Refining a nanobody against a LysR family substrate-binding domain

The target, a LysR family substrate-binding domain-containing protein from Actinomycetes, had this sequence: MRLSDRRVHSFDFADPYVGLADGSSDVAFVRPPLLMQDWLGIETLFVEPRVLVVSANSPLAELSEVSVERVTDEFFVARKAPENWRNYWLAAESRQGEPVRVGAEVATVDECFEAILAERGVAFSQASTQRFYSRPSLAFVPVTDIPPTALSIAWRTDVDSASVRDFIDIARAVASFHTVPGAWSTKPYAPSGEDVRRTTG

The starting nanobody had this sequence: QVQLQESGGGLVQAGGSLRLSCAASGSTSSILATGWYRQAPGKEREFVAAISVFGGTKYADSVKGRFTISRDNAKNTVYLQMNSLKPEDTAVYYCAVLTTLDLSRLYWGQGTQVTVSS

Backbone model:
Amino acid sequence: MRLSDRRVHSFDFADPYVGLADGSSDVAFVRPPLLMQDWLGIETLFVEPRVLVVSANSPLAELSEVSVERVTDEFFVARKAPENWRNYWLAAESRQGEPVRVGAEVATVDECFEAILAERGVAFSQASTQRFYSRPSLAFVPVTDIPPTALSIAWRTDVDSASVRDFIDIARAVASFHTVPGAWSTKPYAPSGEDVRRTTG
Amino acid sequence: QVQLQESGGGLVQAGGSLRLSCAASGSTSSILATGWYRQAPGKEREFVAAISVFGGTKYADSVKGRFTISRDNAKNTVYLQMNSLKPEDTAVYYCAVLTTLDLSRLYWGQGTQVTVSS
Repeated sequence: MRLSDRRVHSFDFADPYVGLADGSSDVAFVRPPLLMQDWLGIETLFVEPRVLVVSANSPLAELSEVSVERVTDEFFVARKAPENWRNYWLAAESRQGEPVRVGAEVATVDECFEAILAERGVAFSQASTQRFYSRPSLAFVPVTDIPPTALSIAWRTDVDSASVRDFIDIARAVASFHTVPGAWSTKPYAPSGEDVRRTTG
Repeated sequence: QVQLQESGGGLVQAGGSLRLSCAASGSTSSILATGWYRQAPGKEREFVAAISVFGGTKYADSVKGRFTISRDNAKNTVYLQMNSLKPEDTAVYYCAVLTTLDLSRLYWGQGTQVTVSS
């Protein structure tokens, strides 16, 4: 079995396992939180801080950093995702019991950016988003008080495939010792509630 | 979306050197990592080396200390410098890229033959 070319639906937030659970993918990059599964192989590649994504026209764009408390009154863009994944990316457990104000619900990263640009809300994301999805109309503000997030490679342990091994081998170069600046990634972070279970590496 | 062209293969005597090139075109800004693989006749394809956009490198144990992978971002080209070549290094060498456009598959070049004679 070769790697799937079903990339059209693999960007949908509804499936944090990126097709691994239903077998439409044999290997994928994943973000926390993931519940432990008997068939799930997983290896953390690196850990990076989270940032706030806002319109460049927002007053928040002028700040060098923000706390979660500073933005509790903002409307947030929520992911159409399982509750644990949705809440992780809203930083619900870092809000000291304050409810999240949701201004939009979105299925994809592109819809998230469009909602932000339409001023329907702000969002937390991984710091590397700026590198791969940079737009002049978006600003990325470091967040001081939420745990960093992992990027991991995951695979089905019940599939023995040369293509899966080839994919994992090249993905491991992403976990370079020339780490992302500010990468303090000696261990993966787990959100409260043990949504992702990991051994090291 | 991304096209790869390998070059630099050929016939070399044991102990010699070759430099392979993997030139990428198309959506090259999406490349996250580039790797080299090789396949000898009658054997499974095996990993050789990879380099990420972040500068990280990884090598197979069989080539550490002899092979060096490097990247020229201005030319969108990844190089594999192969020194101290052995007959066991004889294979077709393929480059592959991992792109952010499709995180479910690798994009492969067509391969370049390396033959090391004793």

The site combined a target helix bearing Arg165, Asp166, Phe167, Ile170 and Val174 with a nearby hydrophobic patch around Phe29 and Phe132. The binder's CDR loops met the nonpolar side chains, while its framework residues Glu44 and Arg45 formed salt bridges with target Arg165 and Asp166. Numbering runs sequentially along each chain, without an antibody scheme. All structures and binding effects here came from prediction, and none from experiment. Each round modified the incumbent, the best design up to that point.

Round 1 tried Ala33Trp/Phe54Asn. In CDR1, Ala33 had rested on target Ile170, and in CDR2, Phe54 on target Arg131, Phe132 and Val174. Modelled with the target, the variant seemed a far weaker binder and was dropped. It found no reliable placement. Tryptophan may have crowded the helix, or asparagine may have sacrificed needed hydrophobic contact.

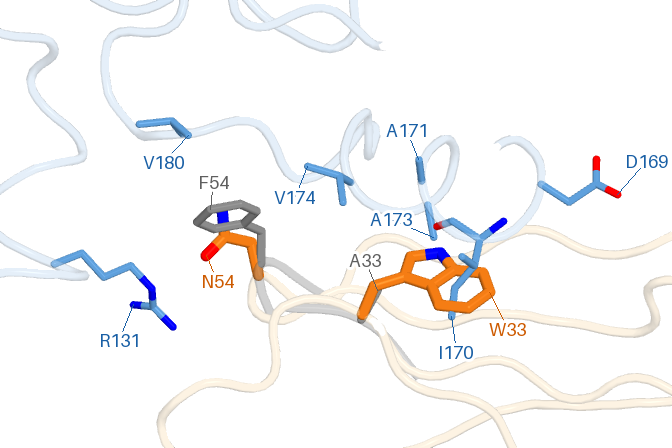
Ala33Trp/Phe54Asn laid onto the earlier pose near target Arg131, Ile170 and Val174, with old side chains gray, new ones orange and target residues blue. Each close-up shows one of several predicted models, with close polar atoms joined by dashes; some don't hold up in repeat predictions, and the text doesn't count them.

Round 2 tried Ser30Gly/Leu103Gly. Ser30 in CDR1 had lacked a steady partner, while Leu103 in CDR3 had leaned on target Phe29. The prediction was that binding went up, and this became the incumbent. The glycines only grazed the target, but the pose shifted: binder Leu32 reached target Phe29, Leu101 reached target Tyr133, and Val53 made a backbone hydrogen bond to target Arg131. Either glycine may have let the loops settle differently.

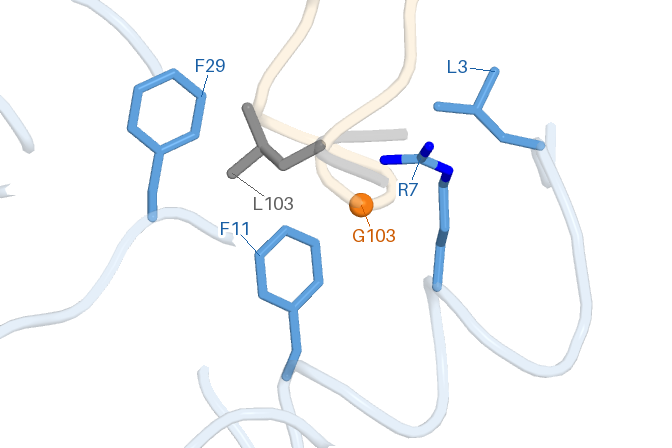
Leu103Gly with target Arg7, Phe11 and Phe29.

Round 3 tried Thr100Leu in CDR3, where threonine had only brushed target Phe29 and Phe132. With leucine engineered in, the target was predicted to find a tighter partner, and the replacement was kept. Leu100 packed against both rings and target Leu151. Filling this greasy patch apparently outweighed the loss of CDR2 contacts with target Arg131 and Phe132.

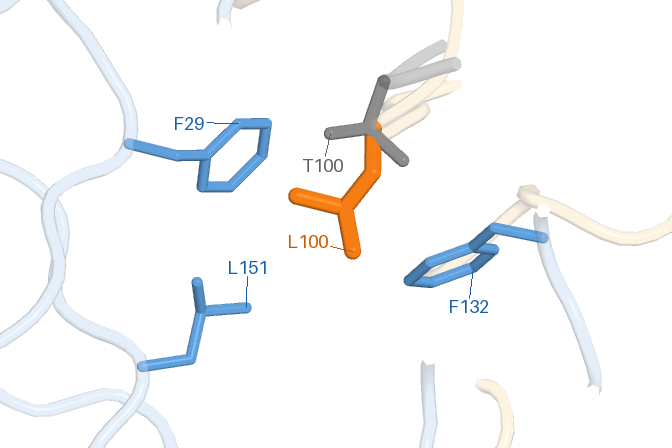
Thr100Leu with target Phe29, Phe132 and Leu151.

Round 4 tried Gly103Ser/Leu106Phe, both in CDR3. Gly103 had skimmed target Ser10, and Leu106 had lain against target Asp166, Phe167 and Ile170. The predicted outcome was a large loss of affinity, so the incumbent stayed. No dependable pose emerged. The ring may have fitted the helix poorly, or serine may have restricted the loop.

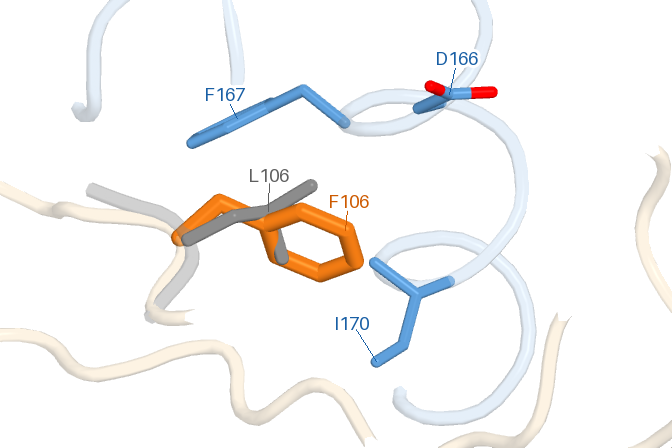
Leu106Phe laid onto the earlier pose beside target Asp166, Phe167 and Ile170.

Round 5 tried Ser104Gly in CDR3. The serine had touched target Ala28, Phe29 and Phe167 and hydrogen-bonded to the Phe29 backbone. Computed affinity improved, giving a new incumbent. Glycine made only faint contact, yet binder Val53 and Phe54 now packed on target Phe132, and Lys58 on target Arg172. Removing the side chain perhaps let the whole binder seat better.

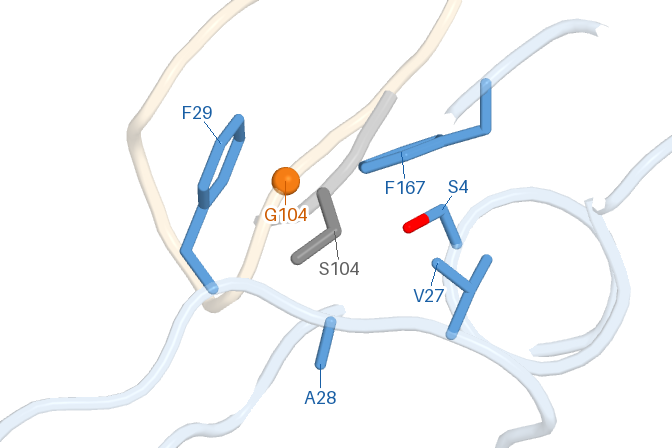
Ser104Gly with target Ala28, Phe29 and Phe167.

Round 6 tried Leu100Glu/Gly104Leu. Leu100 had covered target Phe29, Phe132 and Leu151, while Gly104 had hardly met the target. The pair greatly weakened predicted affinity and was discarded. Glu100 retained only target Phe29. Leu104 contacted target Val27, Ala28, Phe29 and Phe167, but binder Leu98 lost target Phe29. A charge in the hydrophobic patch, bulk at position 104, or both could explain the drop.

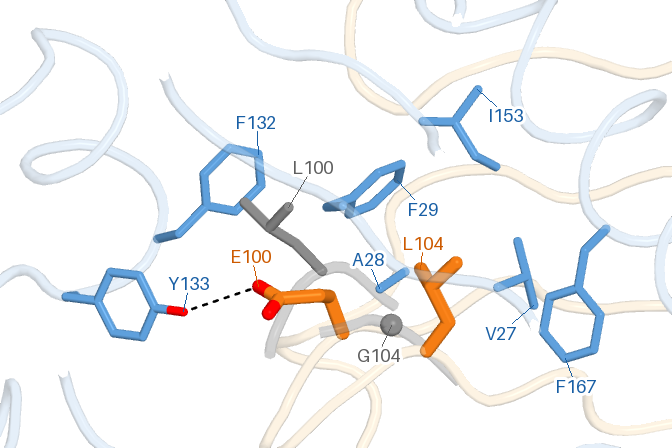
Leu100Glu/Gly104Leu with target Val27, Ala28, Phe29, Phe132 and Phe167.

Round 7 tried Leu106Val, shortening the side chain that lay on target Asp166, Phe167 and Ile170. In the modelled complex it looked a much weaker binder, and leucine stayed. Valine traded target Asp166 for Leu3, and the pose moved, breaking the salt bridge to target Arg165 and parting binder Ala33 from target Ile170. Leucine's shape probably helped position the framework against the helix.

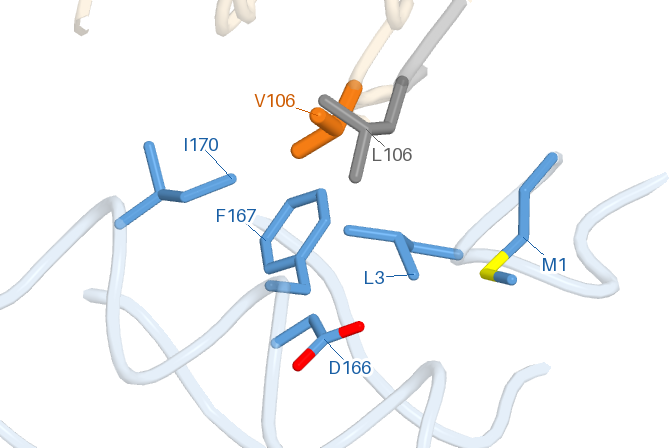
Leu106Val with target Leu3, Asp166, Phe167 and Ile170.

Round 8 tried Leu32Phe in CDR1, where leucine had touched target Phe29, Phe132 and Val174. The computed call was that binding stayed about flat, and the incumbent remained. The ring additionally reached target Phe46 and Leu151, but the salt bridge to target Arg165 and a hydrogen bond from binder Tyr37 to the target Ile170 backbone disappeared. Gains and losses may have cancelled.

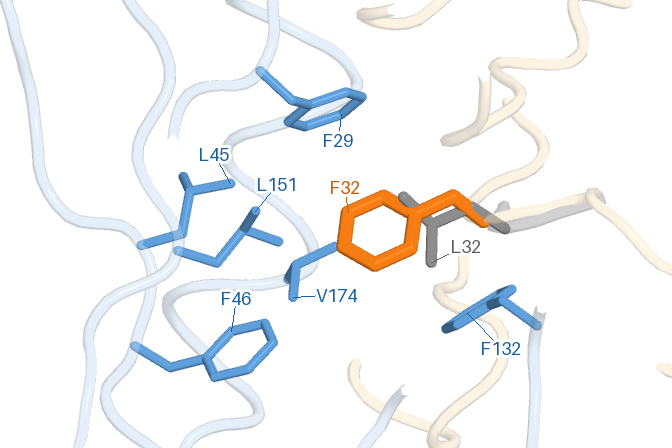
Leu32Phe with target Phe29, Phe46, Phe132, Leu151 and Val174.

Round 9 tried Leu98Lys in CDR3. Leucine had nestled among target Phe29, Phe167, Ile170 and Ala171. Given lysine there, the target was expected to find a far looser partner, and the replacement was rejected. The model could not place this binder with confidence, plausibly because burying a charge among nonpolar side chains is costly.

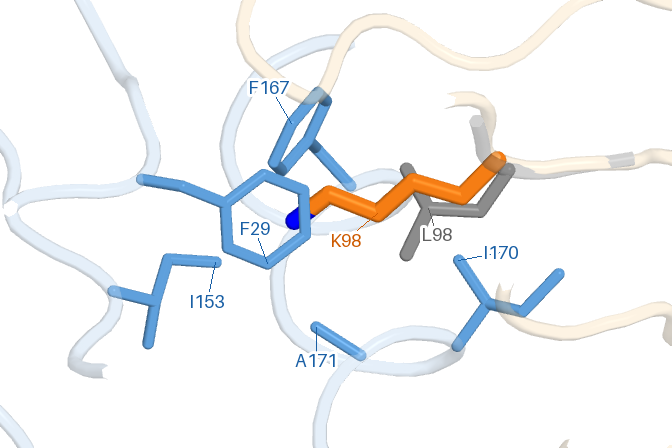
Leu98Lys laid onto the earlier pose among target Phe29, Phe167, Ile170 and Ala171.

Round 10 tried Gly56Pro in CDR2, where glycine had lightly touched target Ala173 and Ser176. The predicted outcome was essentially no change in affinity, so glycine remained. Proline rested on target Ser176, a contact probably too peripheral to matter.

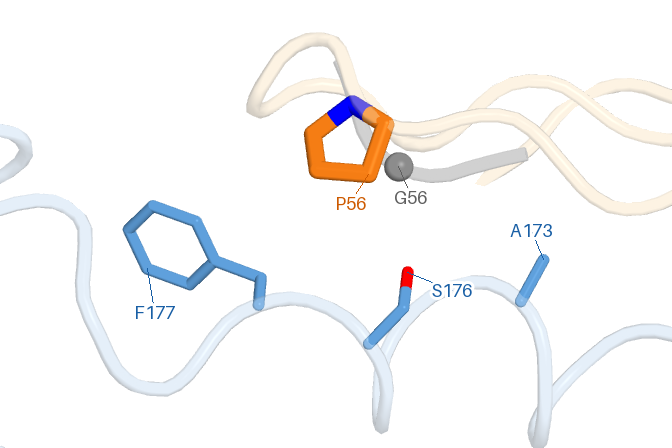
Gly56Pro with target Ala173, Ser176 and Phe177.

Round 11 tried Phe54Ser/Leu100Phe. Phe54 had contacted target Phe46, Phe132, Val174 and Trp184, and Leu100 target Phe29, Phe132 and Leu151. Predicted affinity was reduced, and neither replacement was kept. Ser54 merely grazed target Phe177 and His178, whereas Phe100 held leucine's partners and added target Tyr133. Lost aromatic packing at position 54 seemed the likelier cause, though neither replacement was tested alone.

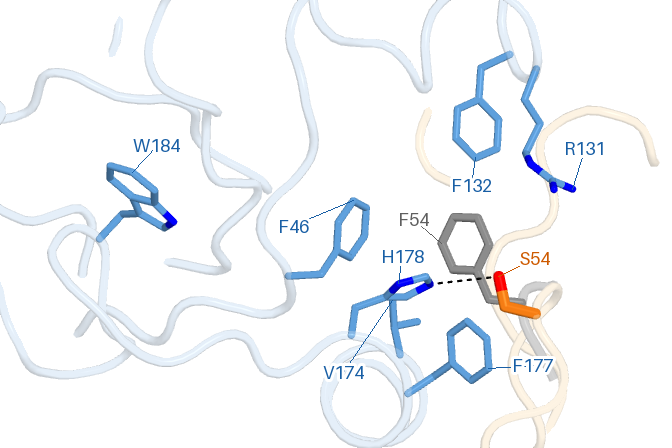
Phe54Ser with target Phe46, Phe132, Val174, Phe177, His178 and Trp184.

Round 12 tried Leu32Phe/Val53Pro. Leu32 had touched target Phe29, Phe132 and Val174. Val53 in CDR2 had packed on target Arg131 and Phe132, with a backbone hydrogen bond to the former. The pair improved predicted affinity and became the incumbent. Phe32 extended its reach to target Phe46, Leu151, Ala171 and His178, making a backbone hydrogen bond to the histidine, which binder Pro53 and Phe54 also contacted. Since Phe32 alone had been neutral, proline apparently made the difference, perhaps by reshaping CDR2. Whether it needed Phe32 was untested.

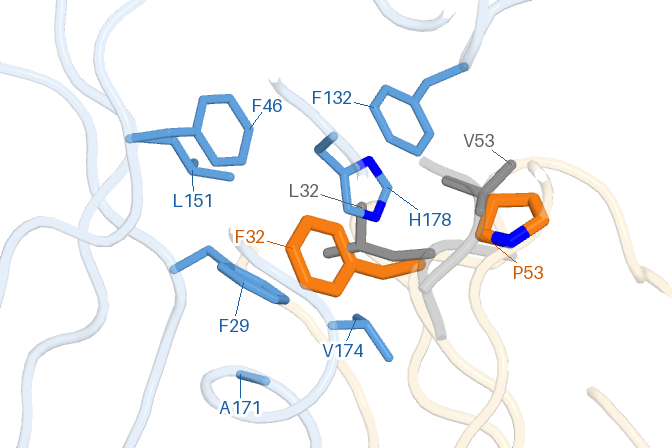
Leu32Phe/Val53Pro with target Phe29, Phe46, Phe132, Val174 and His178.

Round 13 tried Leu101Tyr in CDR3, where leucine had leaned on target Tyr133. The modelled variant seemed little different as a binder and was set aside. Tyrosine kept that contact, packed on target Phe132 and hydrogen-bonded to its backbone. The new bond may only have replaced one to water.

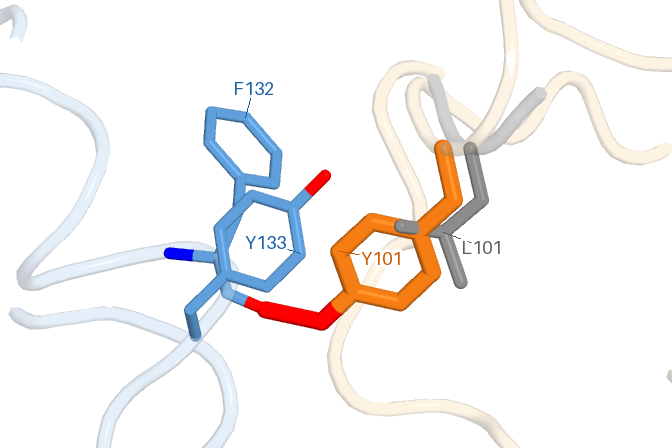
Leu101Tyr with target Phe132 and Tyr133.

Round 14 tried Ile51Val/Pro53Ile in CDR2. Ile51 had barely reached target Val174, and Pro53 had sat against target His178. The prediction was that binding went down, so the incumbent held. Val51 had no steady contact, Ile53 turned to target Arg131 and Phe132, and binder Phe32 lost target Ala171 and His178. This fitted the idea that proline supported Phe32's position, although Val51 may have contributed.

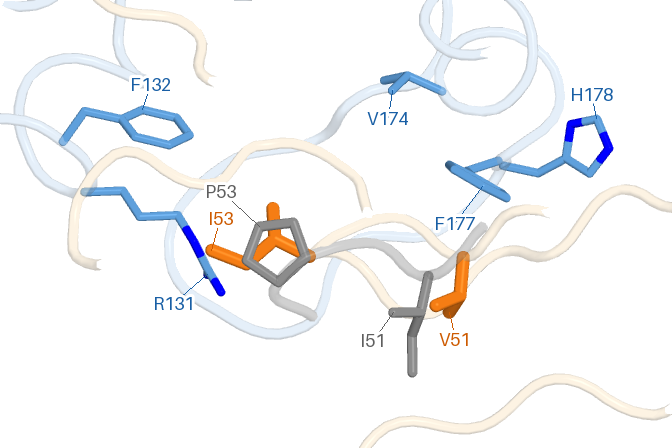
Ile51Val/Pro53Ile with target Arg131, Phe132, Val174 and His178.

Round 15 tried Leu106Tyr, where leucine had been touching target Asp166 and Phe167. With tyrosine installed, the target was predicted to meet a much looser partner, and leucine was retained. Tyrosine hydrogen-bonded to target Ser163, but binder Ala33 and Ala50 lost target Ile170, and the salt bridge to target Arg165 broke. As with valine, a differently shaped side chain seemed to unseat the binder from the helix.

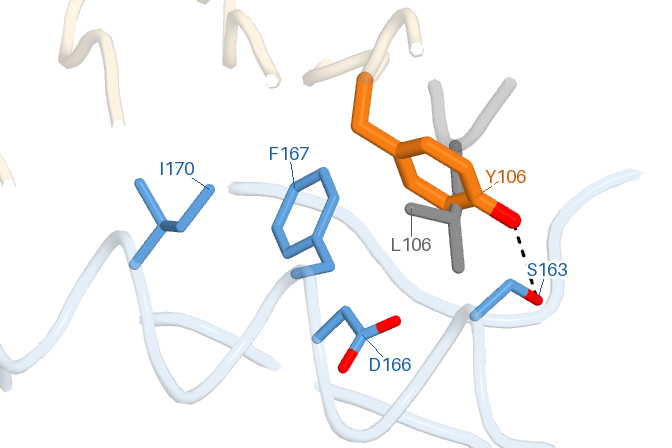
Leu106Tyr with target Ser163, Asp166, Phe167 and Ile170.

The best design was that of round 12, carrying Ser30Gly/Leu32Phe/Val53Pro/Thr100Leu/Leu103Gly/Ser104Gly. It had a confidently modelled interface and was predicted to bind far better than the start. Its sequence was: QVQLQESGGGLVQAGGSLRLSCAASGSTSGIFATGWYRQAPGKEREFVAAISPFGGTKYADSVKGRFTISRDNAKNTVYLQMNSLKPEDTAVYYCAVLTLLDGGRLYWGQGTQVTVSS

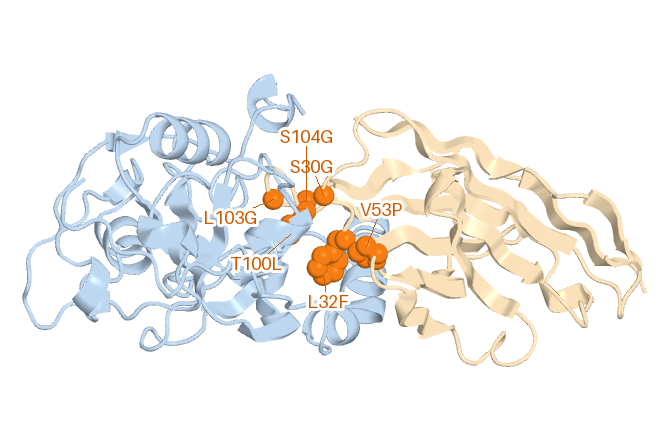
The final complex, with the target pale blue, the binder pale orange and side chains that differ from the start as orange spheres.

The predictions favored a binder that covered target Phe29, Phe132, Leu151, Phe167 and Ile170 with hydrophobic side chains, supplied by Leu98, Leu100 and Phe32. They favored leucine specifically at binder position 106, and Pro53 together with Phe32 against target His178. Glycine suited binder positions 103 and 104, where the final loop lay close enough for Gly103 to form a backbone hydrogen bond with target Phe29. Binder Glu44, Arg45 and Tyr37, never varied, supplied the polar links to target Arg165 and Asp166.

The modelled choices to avoid were a charge at binder position 98 and a shorter or aromatic side chain at 106. Less certainly, because they came in pairs, so were a charge at 100, bulk at 33 or 104, and a small polar residue in place of Phe54. Extra contacts at binder positions 56 and 101 brought no predicted benefit.